The starting design was a 65-residue minibinder that laid its second and third helices against a largely hydrophobic, tryptophan-rich surface of a bacterial AAA family ATPase. All structures and effects described here came from structure prediction, and binding was never measured.

Target sequence: MRKVLVIGSGGAGKSTFAKRLGQILGIEVIHLDSLYWNPGWVETPKDEWRKTIETLLKRDSWIIDGNYLSTLERRLEACDTVIFLDIARTTCLWRILKRAVLYRNRHRPDMAEGCAEKFNWEFMRWVWDYPNRTKPKVMALLEKHSQDRQIIRLKSSAEAEEFLRRLNDTA

Starting design: QELSEAERALEEFLRYVRYESPEAAVAAFFAFLERLRGRIDDDELFEVAVRFVLDQEEKEEERRQ

Computed backbone of the complex, before any changes:
């Protein structure tokens, strides 16, 4: 594994998983959410975003964490491995709800810095609908590109933790 | 009035799911929110979610004792 994608629903635990994977493999982790959103929730312009992605993909090794379905196929063409955190929507929603509580109890106005997406109905609905709306599209792309890369699908937090533990024991 | 309609509905809901598994409680909560859609704004939605999370954490703390 030298060029790894980490994908999954909001609340699936992608960022934590990717950081652990990077520590085990000695590979730089790139969190797309931290590059796409500038301070104050300012989106990166579309053309600049595509150029940023192309530049990242040219490196000799990387772990890229993020969904961004519009660029997924290009990232699939460049990777050797995809890790799909296919976590139950109830778990994903619960994690999002817990973060909202922590966020509310600590800082409200200046919480936009990468991890503070707006808590609203549309985001929760997107997470809840992920198995029915987004996941089939992801699975179709994974199938289309499965010949030339390893596809690792982890279906629970326990499976994800066991995967990292086994990998660390053999590293 | 003493309680808003949404607050009364939430208290009844929380009593209903008190003994459900965590997974079932979250699924039921989403269904509960669907029934409230269009009747509450985003700020009210956030407060409902906060109360649900706190109730579930209290439930878990009691179970550990």
């Amino acid at each position: 594994m030298r060029k790894v994608l980490v994908i999954g629903s909001g609340g699936a635990g992608k960022s934590t998983f990717a950081k652990r994977l990077g520590q085990i493999l000695g590979i730089e982790v790139i969190h797309l959410d931290s590059l796409y959103w500038n301070p104050g929730w300012v989106e990166t312009p579309k053309d600049e975003w595509r150029k940023t992605i192309e530049t990242l993909l040219k490196r000799d090794s990387w772990i890229i964490d993020g969904n961004y379905l519009s660029t997924l196929e290009r990232r699939l063409e460049a990777c050797d491995t995809v890790i799909f955190l296919d976590i139950a929507r109830t778990t994903c929603l619960w994690r999002i709800l817990k973060r909202a509580v922590l966020y509310r109890n600590r800082h409200r106005p200046d919480m936009a810095e990468g991890c503070a997406e707006k808590f609203n109905w549309e985001f929760m609905r997107w997470v809840w609908d992920y198995p029915n709306r987004t996941k089939p599209k992801v699975m179709a792309l994974l199938e289309k590109h499965s010949q030339d890369r390893q596809i690792i699908r982890l279906k629970s937090s326990a499976e994800a933790e066991e995967f990292l533990r086994r990998l660390n024991d053999t590293a | 009035q003493e309680l808003s309609e949404a607050e009364r509905a939430l208290e009844e809901f929380l009593r209903y799911v008190r003994y459900e598994s965590p997974e079932a409680a979250v699924a039921a909560f989403f269904a509960f929110l669907e029934r409230l859609r269009g009747r509450i704004d985003d700020d009210e939605l956030f407060e409902v979610a906060v109360r649900f999370v706190l109730d579930q954490e209290e439930k878990e703390e009691e179970r550990r004792q």

Below, residues numbered 90 or higher belong to the target, and lower numbers to the binder. On helix 2, Val26 rested against Thr90, Leu93 and Trp94, while Phe30, Leu33 and Glu34 gathered around Trp121. On helix 3, Phe46 reached Phe119, and Phe52 and Val53 covered Trp94 and Leu97. Each mutant was compared with the working design, the best one up to that point.

R37V+L54H was expected to reduce affinity greatly. Arg37, in the loop between these helices, had lain against Trp121 and formed a salt bridge with Glu122. Valine cannot make that bridge, and the binder adopted a different pose, with Val37 on Thr90. Position 54 went from grazing Val101 to grazing Phe119.

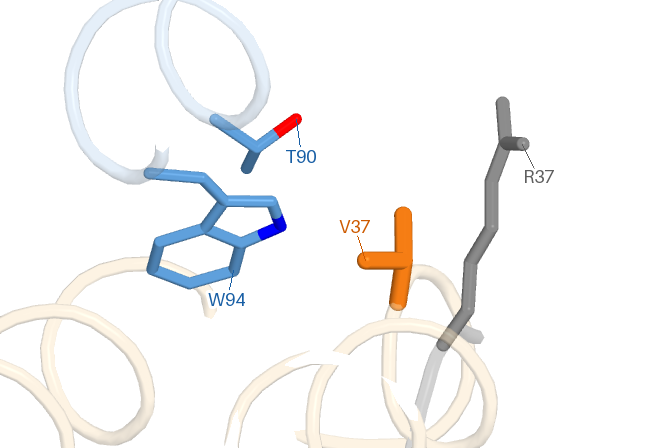
R37V near target Thr90 and Trp94, with the old binder laid onto the new pose (old side chain gray, new orange, target residues blue). Here and below, any dashes link polar atoms that lie close in one sampled model; the description keeps to bonds found in a majority of the models.

E23L+V53I was predicted to be highly damaging. Glu23, on helix 2, had only brushed Thr90, whereas leucine settled against Thr91 and Trp94. Ile53 kept the valine's partners, Trp94, Leu97, Lys98 and Val101. The contacts did not explain the loss.

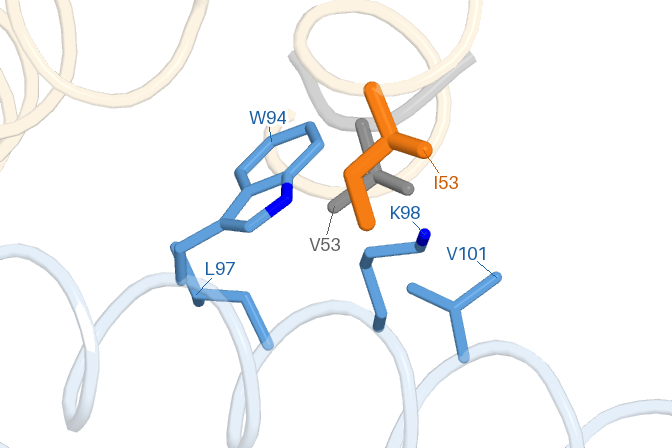
V53I with target Trp94, Leu97, Lys98 and Val101.

E23P+V26R was expected to be a much weaker binder. Pro23 made no lasting contact, and Arg26 kept Trp94 but gave up Thr90 and Leu93. Ala27, Phe30 and Phe52 also lost contacts, suggesting that a long, charged side chain fitted poorly in the valine's nonpolar site.

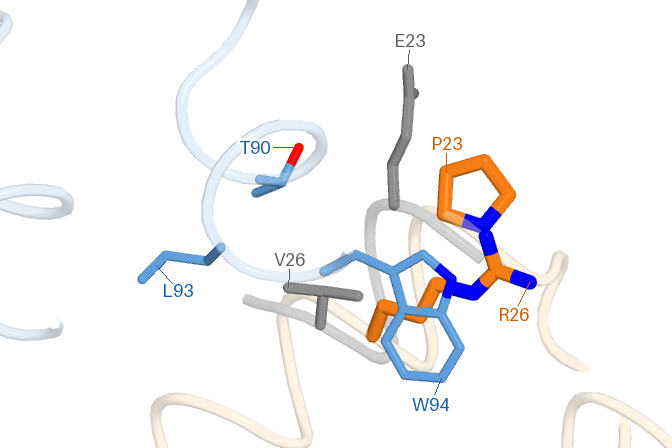
V26R and E23P with target Thr90, Leu93 and Trp94.

E23P+F46Y was predicted to be tolerated, with no clear gain. Pro23 now rested on Thr90, and Tyr46 retained Arg104 and Phe119 while losing Ala100. Since proline was accepted here, V26R was the likelier cause of the previous loss.

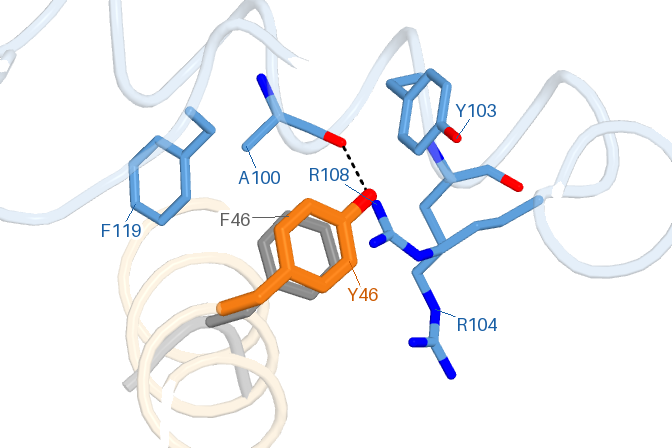
F46Y with target Ala100, Tyr103, Arg104, Arg108 and Phe119.

D42K+L45M, both on helix 3, was expected to enhance affinity and became the working design. Asp42 had skimmed Trp121, and lysine made no persistent contact. Position 45 moved from Trp121 and Met124 to Phe119, perhaps because flexible methionine adapts well to aromatic rings. The two contributions could not be separated. In this design, Glu34 also formed a salt bridge with Arg125.

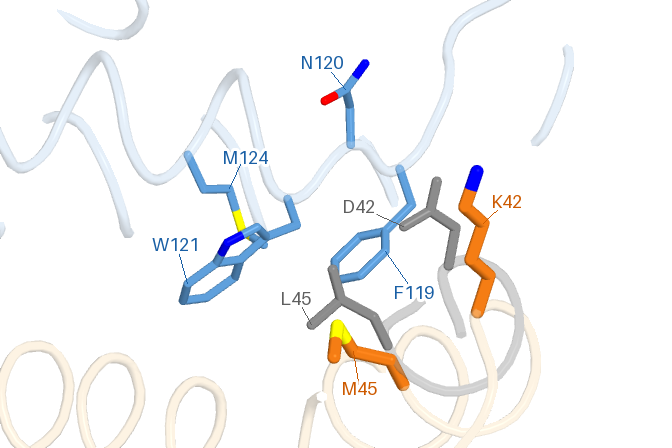
L45M and D42K with target Phe119, Asn120, Trp121 and Met124.

For E34Q+F52L, a large drop in affinity was predicted. Neutral Gln34 lost both the Arg125 salt bridge and the contact with Trp121. The smaller Leu52 left Trp94 and only grazed Leu97. Contacts shifted elsewhere too, with Phe30 leaving Trp121 and Phe29 reaching it. Either change could have unsettled the interface.

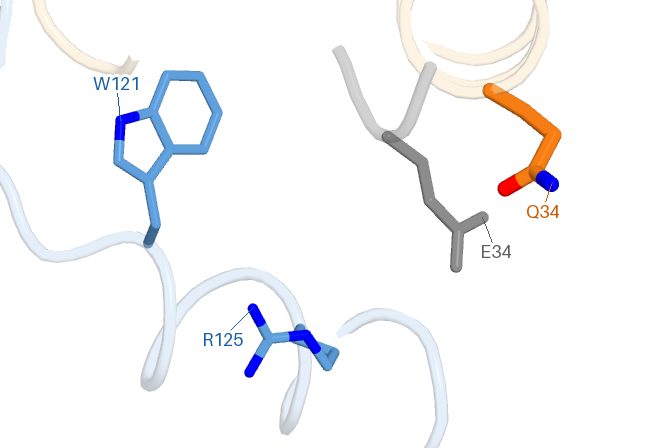
E34Q with target Trp121 and Arg125.

E34W+M45F was also expected to bind far more weakly. Trp34 still lay against Trp121 but could not pair with Arg125, while Phe45 traded Phe119 for Trp121 and Met124. The added aromatic bulk apparently did not compensate for the lost charge pair and methionine contact.

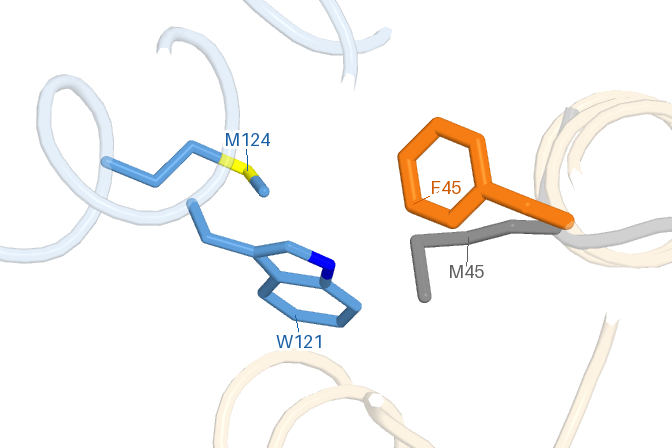
M45F with target Trp121 and Met124, with the old binder laid onto the new pose.

F30Y+L33M was predicted to be advantageous and was carried forward in the new working design. Tyr30 kept the phenylalanine's partners, Leu93, Trp121, Arg125 and Trp128. Met33 stayed on Trp121 and exchanged Met124 for Phe119. Nearby, Phe29 reached Trp121, and Glu34 replaced its packing on that residue with a hydrogen bond while also lying against Arg125. A better fit around Trp121 may have accounted for the gain.

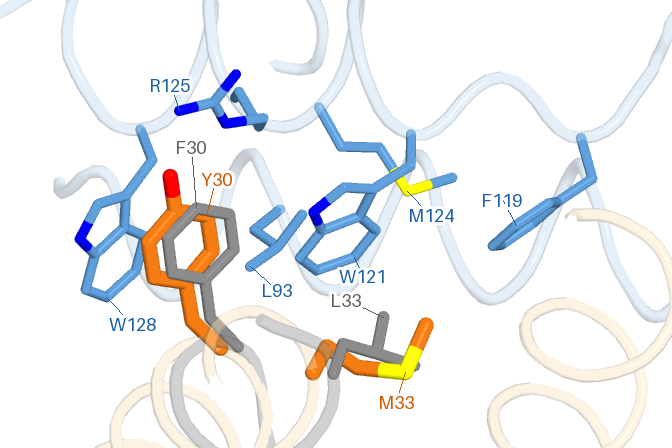
F30Y and L33M with target Leu93, Phe119, Trp121, Met124, Arg125 and Trp128.

E34K+F46Y was expected to reduce affinity. Lys34 touched Trp121 but lost the hydrogen bond and salt bridge, bringing a positive charge to a position that had faced Arg125. Tyr46 kept Arg104 and Phe119 and added Val101. Because F46Y had been tolerated earlier, the charge reversal was the more probable cause.

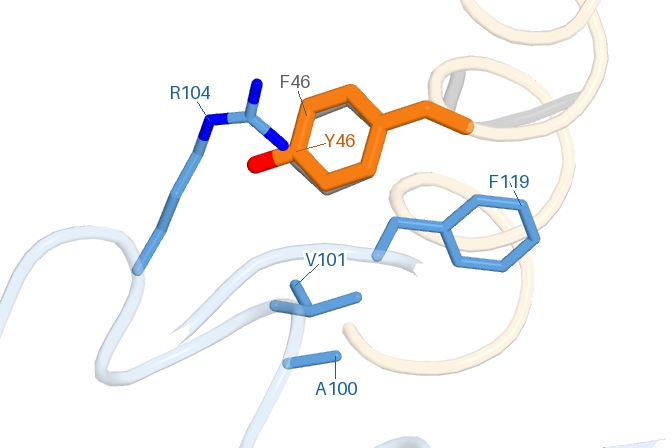
F46Y with target Ala100, Val101, Arg104 and Phe119.

V26Q+V53L was predicted to be severely damaging, and no reliable binding pose emerged. The two valines had flanked Trp94, one from each helix. Glutamine is longer and polar, and leucine is larger and branches differently, so either may have fitted poorly where a compact side chain had sat.

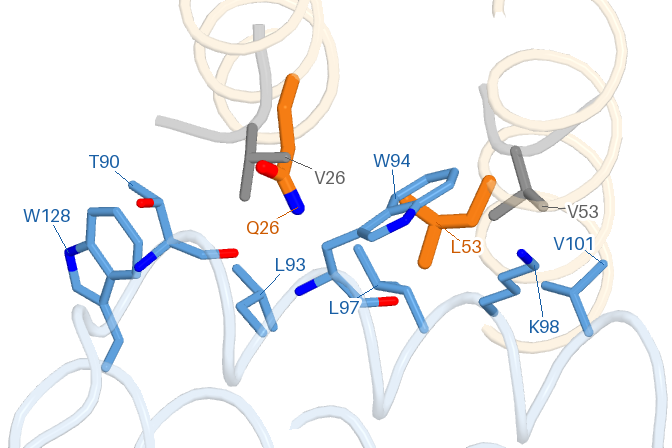
V53L and V26Q, laid onto the earlier design's pose, with target Thr90, Leu93, Trp94, Leu97, Lys98, Val101 and Trp128.

F46Q+K59V was expected to leave affinity about unchanged, and the working design was kept. Gln46 held on to Phe119 but lost Arg104, while position 59 stayed clear of the target as either residue. An aromatic ring at position 46 thus seemed dispensable.

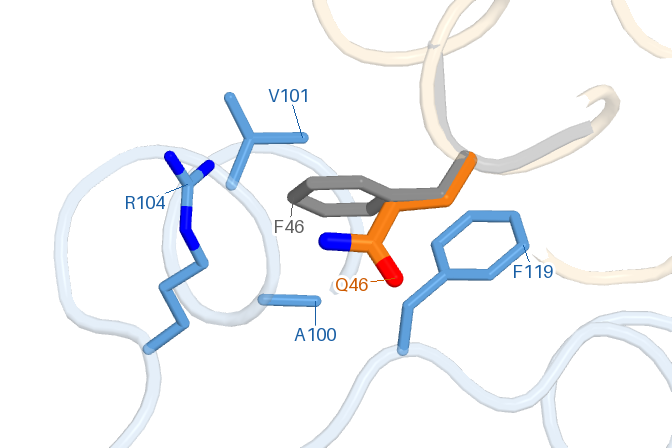
F46Q with target Ala100, Val101, Arg104 and Phe119.

E23F+R37A was expected to be a far weaker binder, and could not be placed on the target with confidence. Phenylalanine put a large hydrophobic group where Glu23 had just brushed Thr90. Alanine removed the long side chain that had rested against Arg125 despite their like charges. Relieving that repulsion was apparently not enough to offset the other effects.

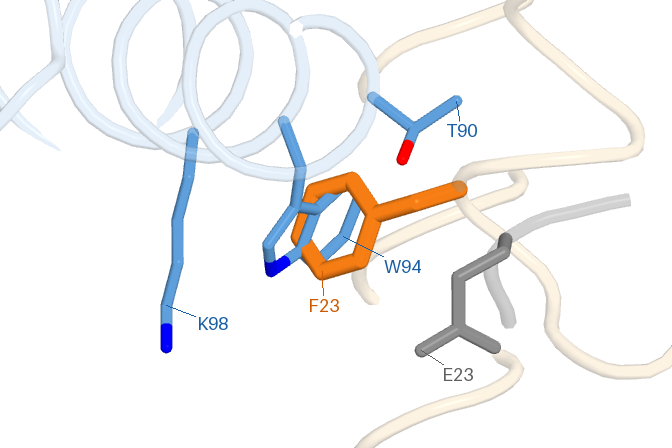
E23F, laid onto the earlier design's pose, with target Thr90, Trp94 and Lys98.

With F29V+E34Q, affinity was predicted to fall sharply, and the pose became uncertain. Phe29 had spanned Leu97 and Trp121, a distance probably too great for valine. Glutamine can still form hydrogen bonds, but lacks the charge that had paired Glu34 with Arg125.

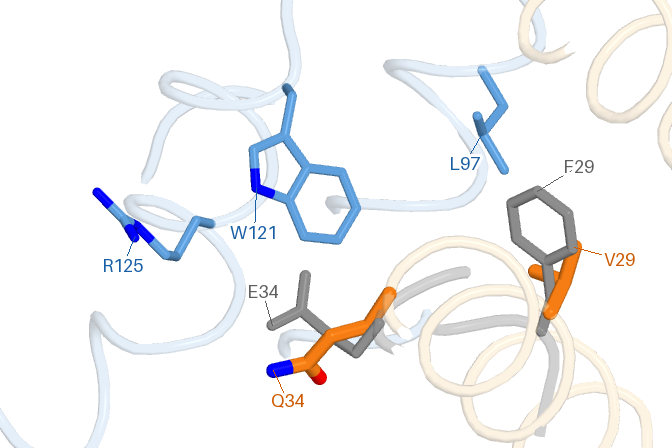
E34Q and F29V with target Leu97, Trp121 and Arg125.

M33E+Q56W was predicted to be very damaging and gave no dependable pose. Met33 had sat against Phe119 and Trp121, where burying a carboxylate would probably be costly. On helix 3, tryptophan may also have crowded the spot where Gln56 had met Trp94.

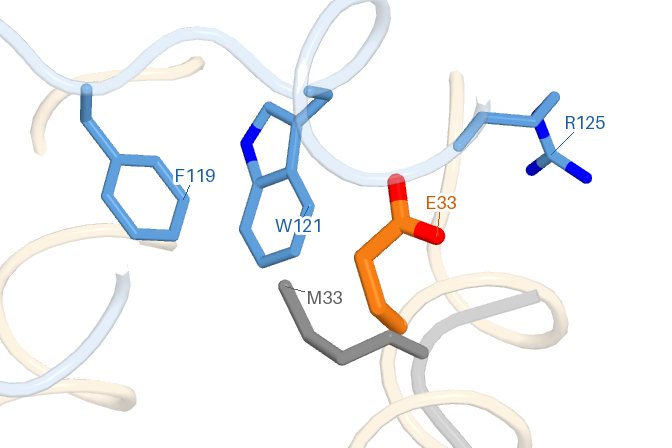
M33E with target Phe119, Trp121 and Arg125.

Y30F+E57T was predicted to be tolerated but no better, and was not adopted. Phe30 made the same contacts as tyrosine. Thr57 gave up the glutamate's salt bridge with Lys98 and only grazed Trp94, while Arg37 regained its bridge with Glu122. The tyrosine hydroxyl therefore appeared unnecessary, hinting that L33M had supplied the earlier gain, although the accompanying E57T left this uncertain.

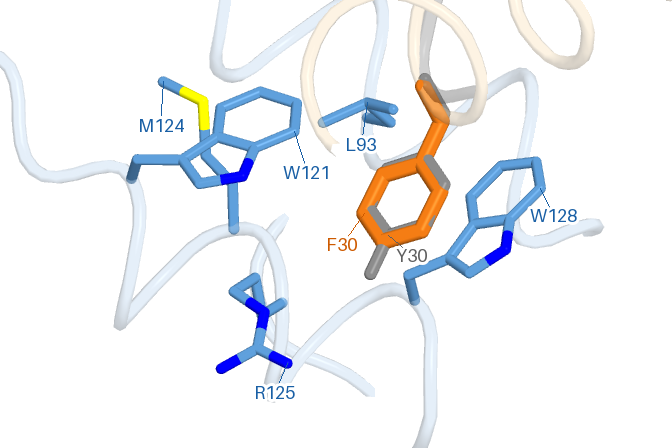
Y30F with target Leu93, Trp121, Met124, Arg125 and Trp128.

E34Q+F52Y was expected to reduce affinity drastically, leaving no trustworthy pose. Position 34 again lost its charge, and Tyr52 added a hydroxyl to a ring that had lain against Trp94 and Leu97. Every mutant that replaced Glu34 fared worse, which pointed to the value of its pairing with Arg125, though each carried a second change.

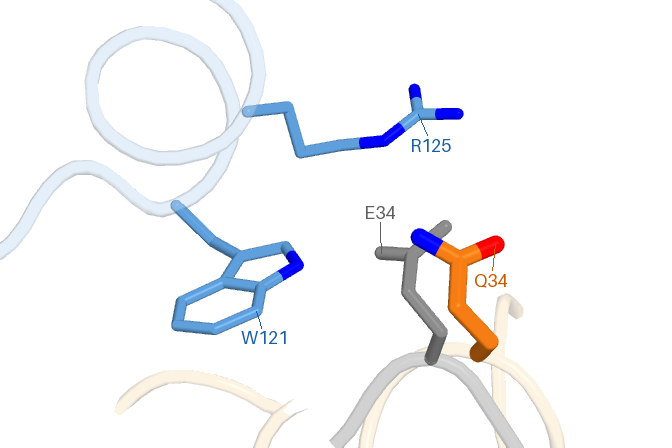
E34Q, laid onto the earlier design's pose, with target Trp121 and Arg125.

The best design overall carried F30Y+L33M+D42K+L45M. It was expected to be a much stronger binder than the starting design, and its interface was predicted with confidence.

Final design: QELSEAERALEEFLRYVRYESPEAAVAAFYAFMERLRGRIDKDEMFEVAVRFVLDQEEKEEERRQ

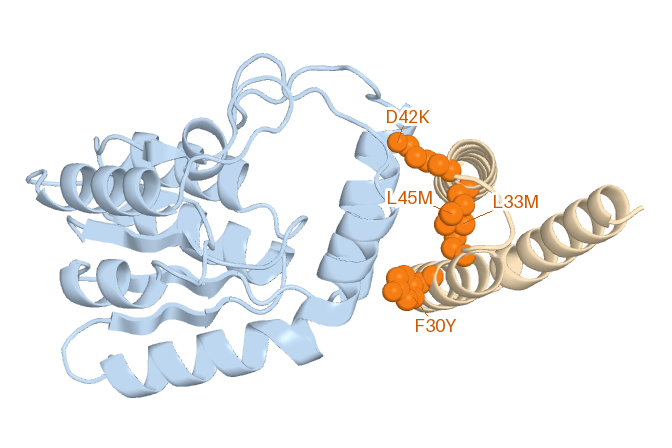
The final complex, with the target pale blue, the binder pale orange and the side chains that differ from the start as orange spheres.

Taken together, the predictions favored a closely fitted hydrophobic face with a well-placed acidic residue beside it. Around the target's Trp94 and Leu97, they favored compact valines at binder positions 26 and 53 and phenylalanines at 29 and 52. Against Phe119 and Trp121, the preferred design had flexible methionines at 33 and 45, with an aromatic ring at 30, either tyrosine or phenylalanine, extending to Trp128. Glutamate was favored at 34, to pair with Arg125 and hydrogen-bond to Trp121, as was keeping Arg37. Positions 42, 46, 57 and 59 appeared more permissive.

Because changes came in pairs, the cautions for individual positions remained inferences. The predictions argued against removing or reversing the charge at 34, placing polar or charged groups at 26 or 33, enlarging Val53, altering the rings at 29 or 52, shortening Arg37, and adding large hydrophobic side chains at 23, 45 or 56.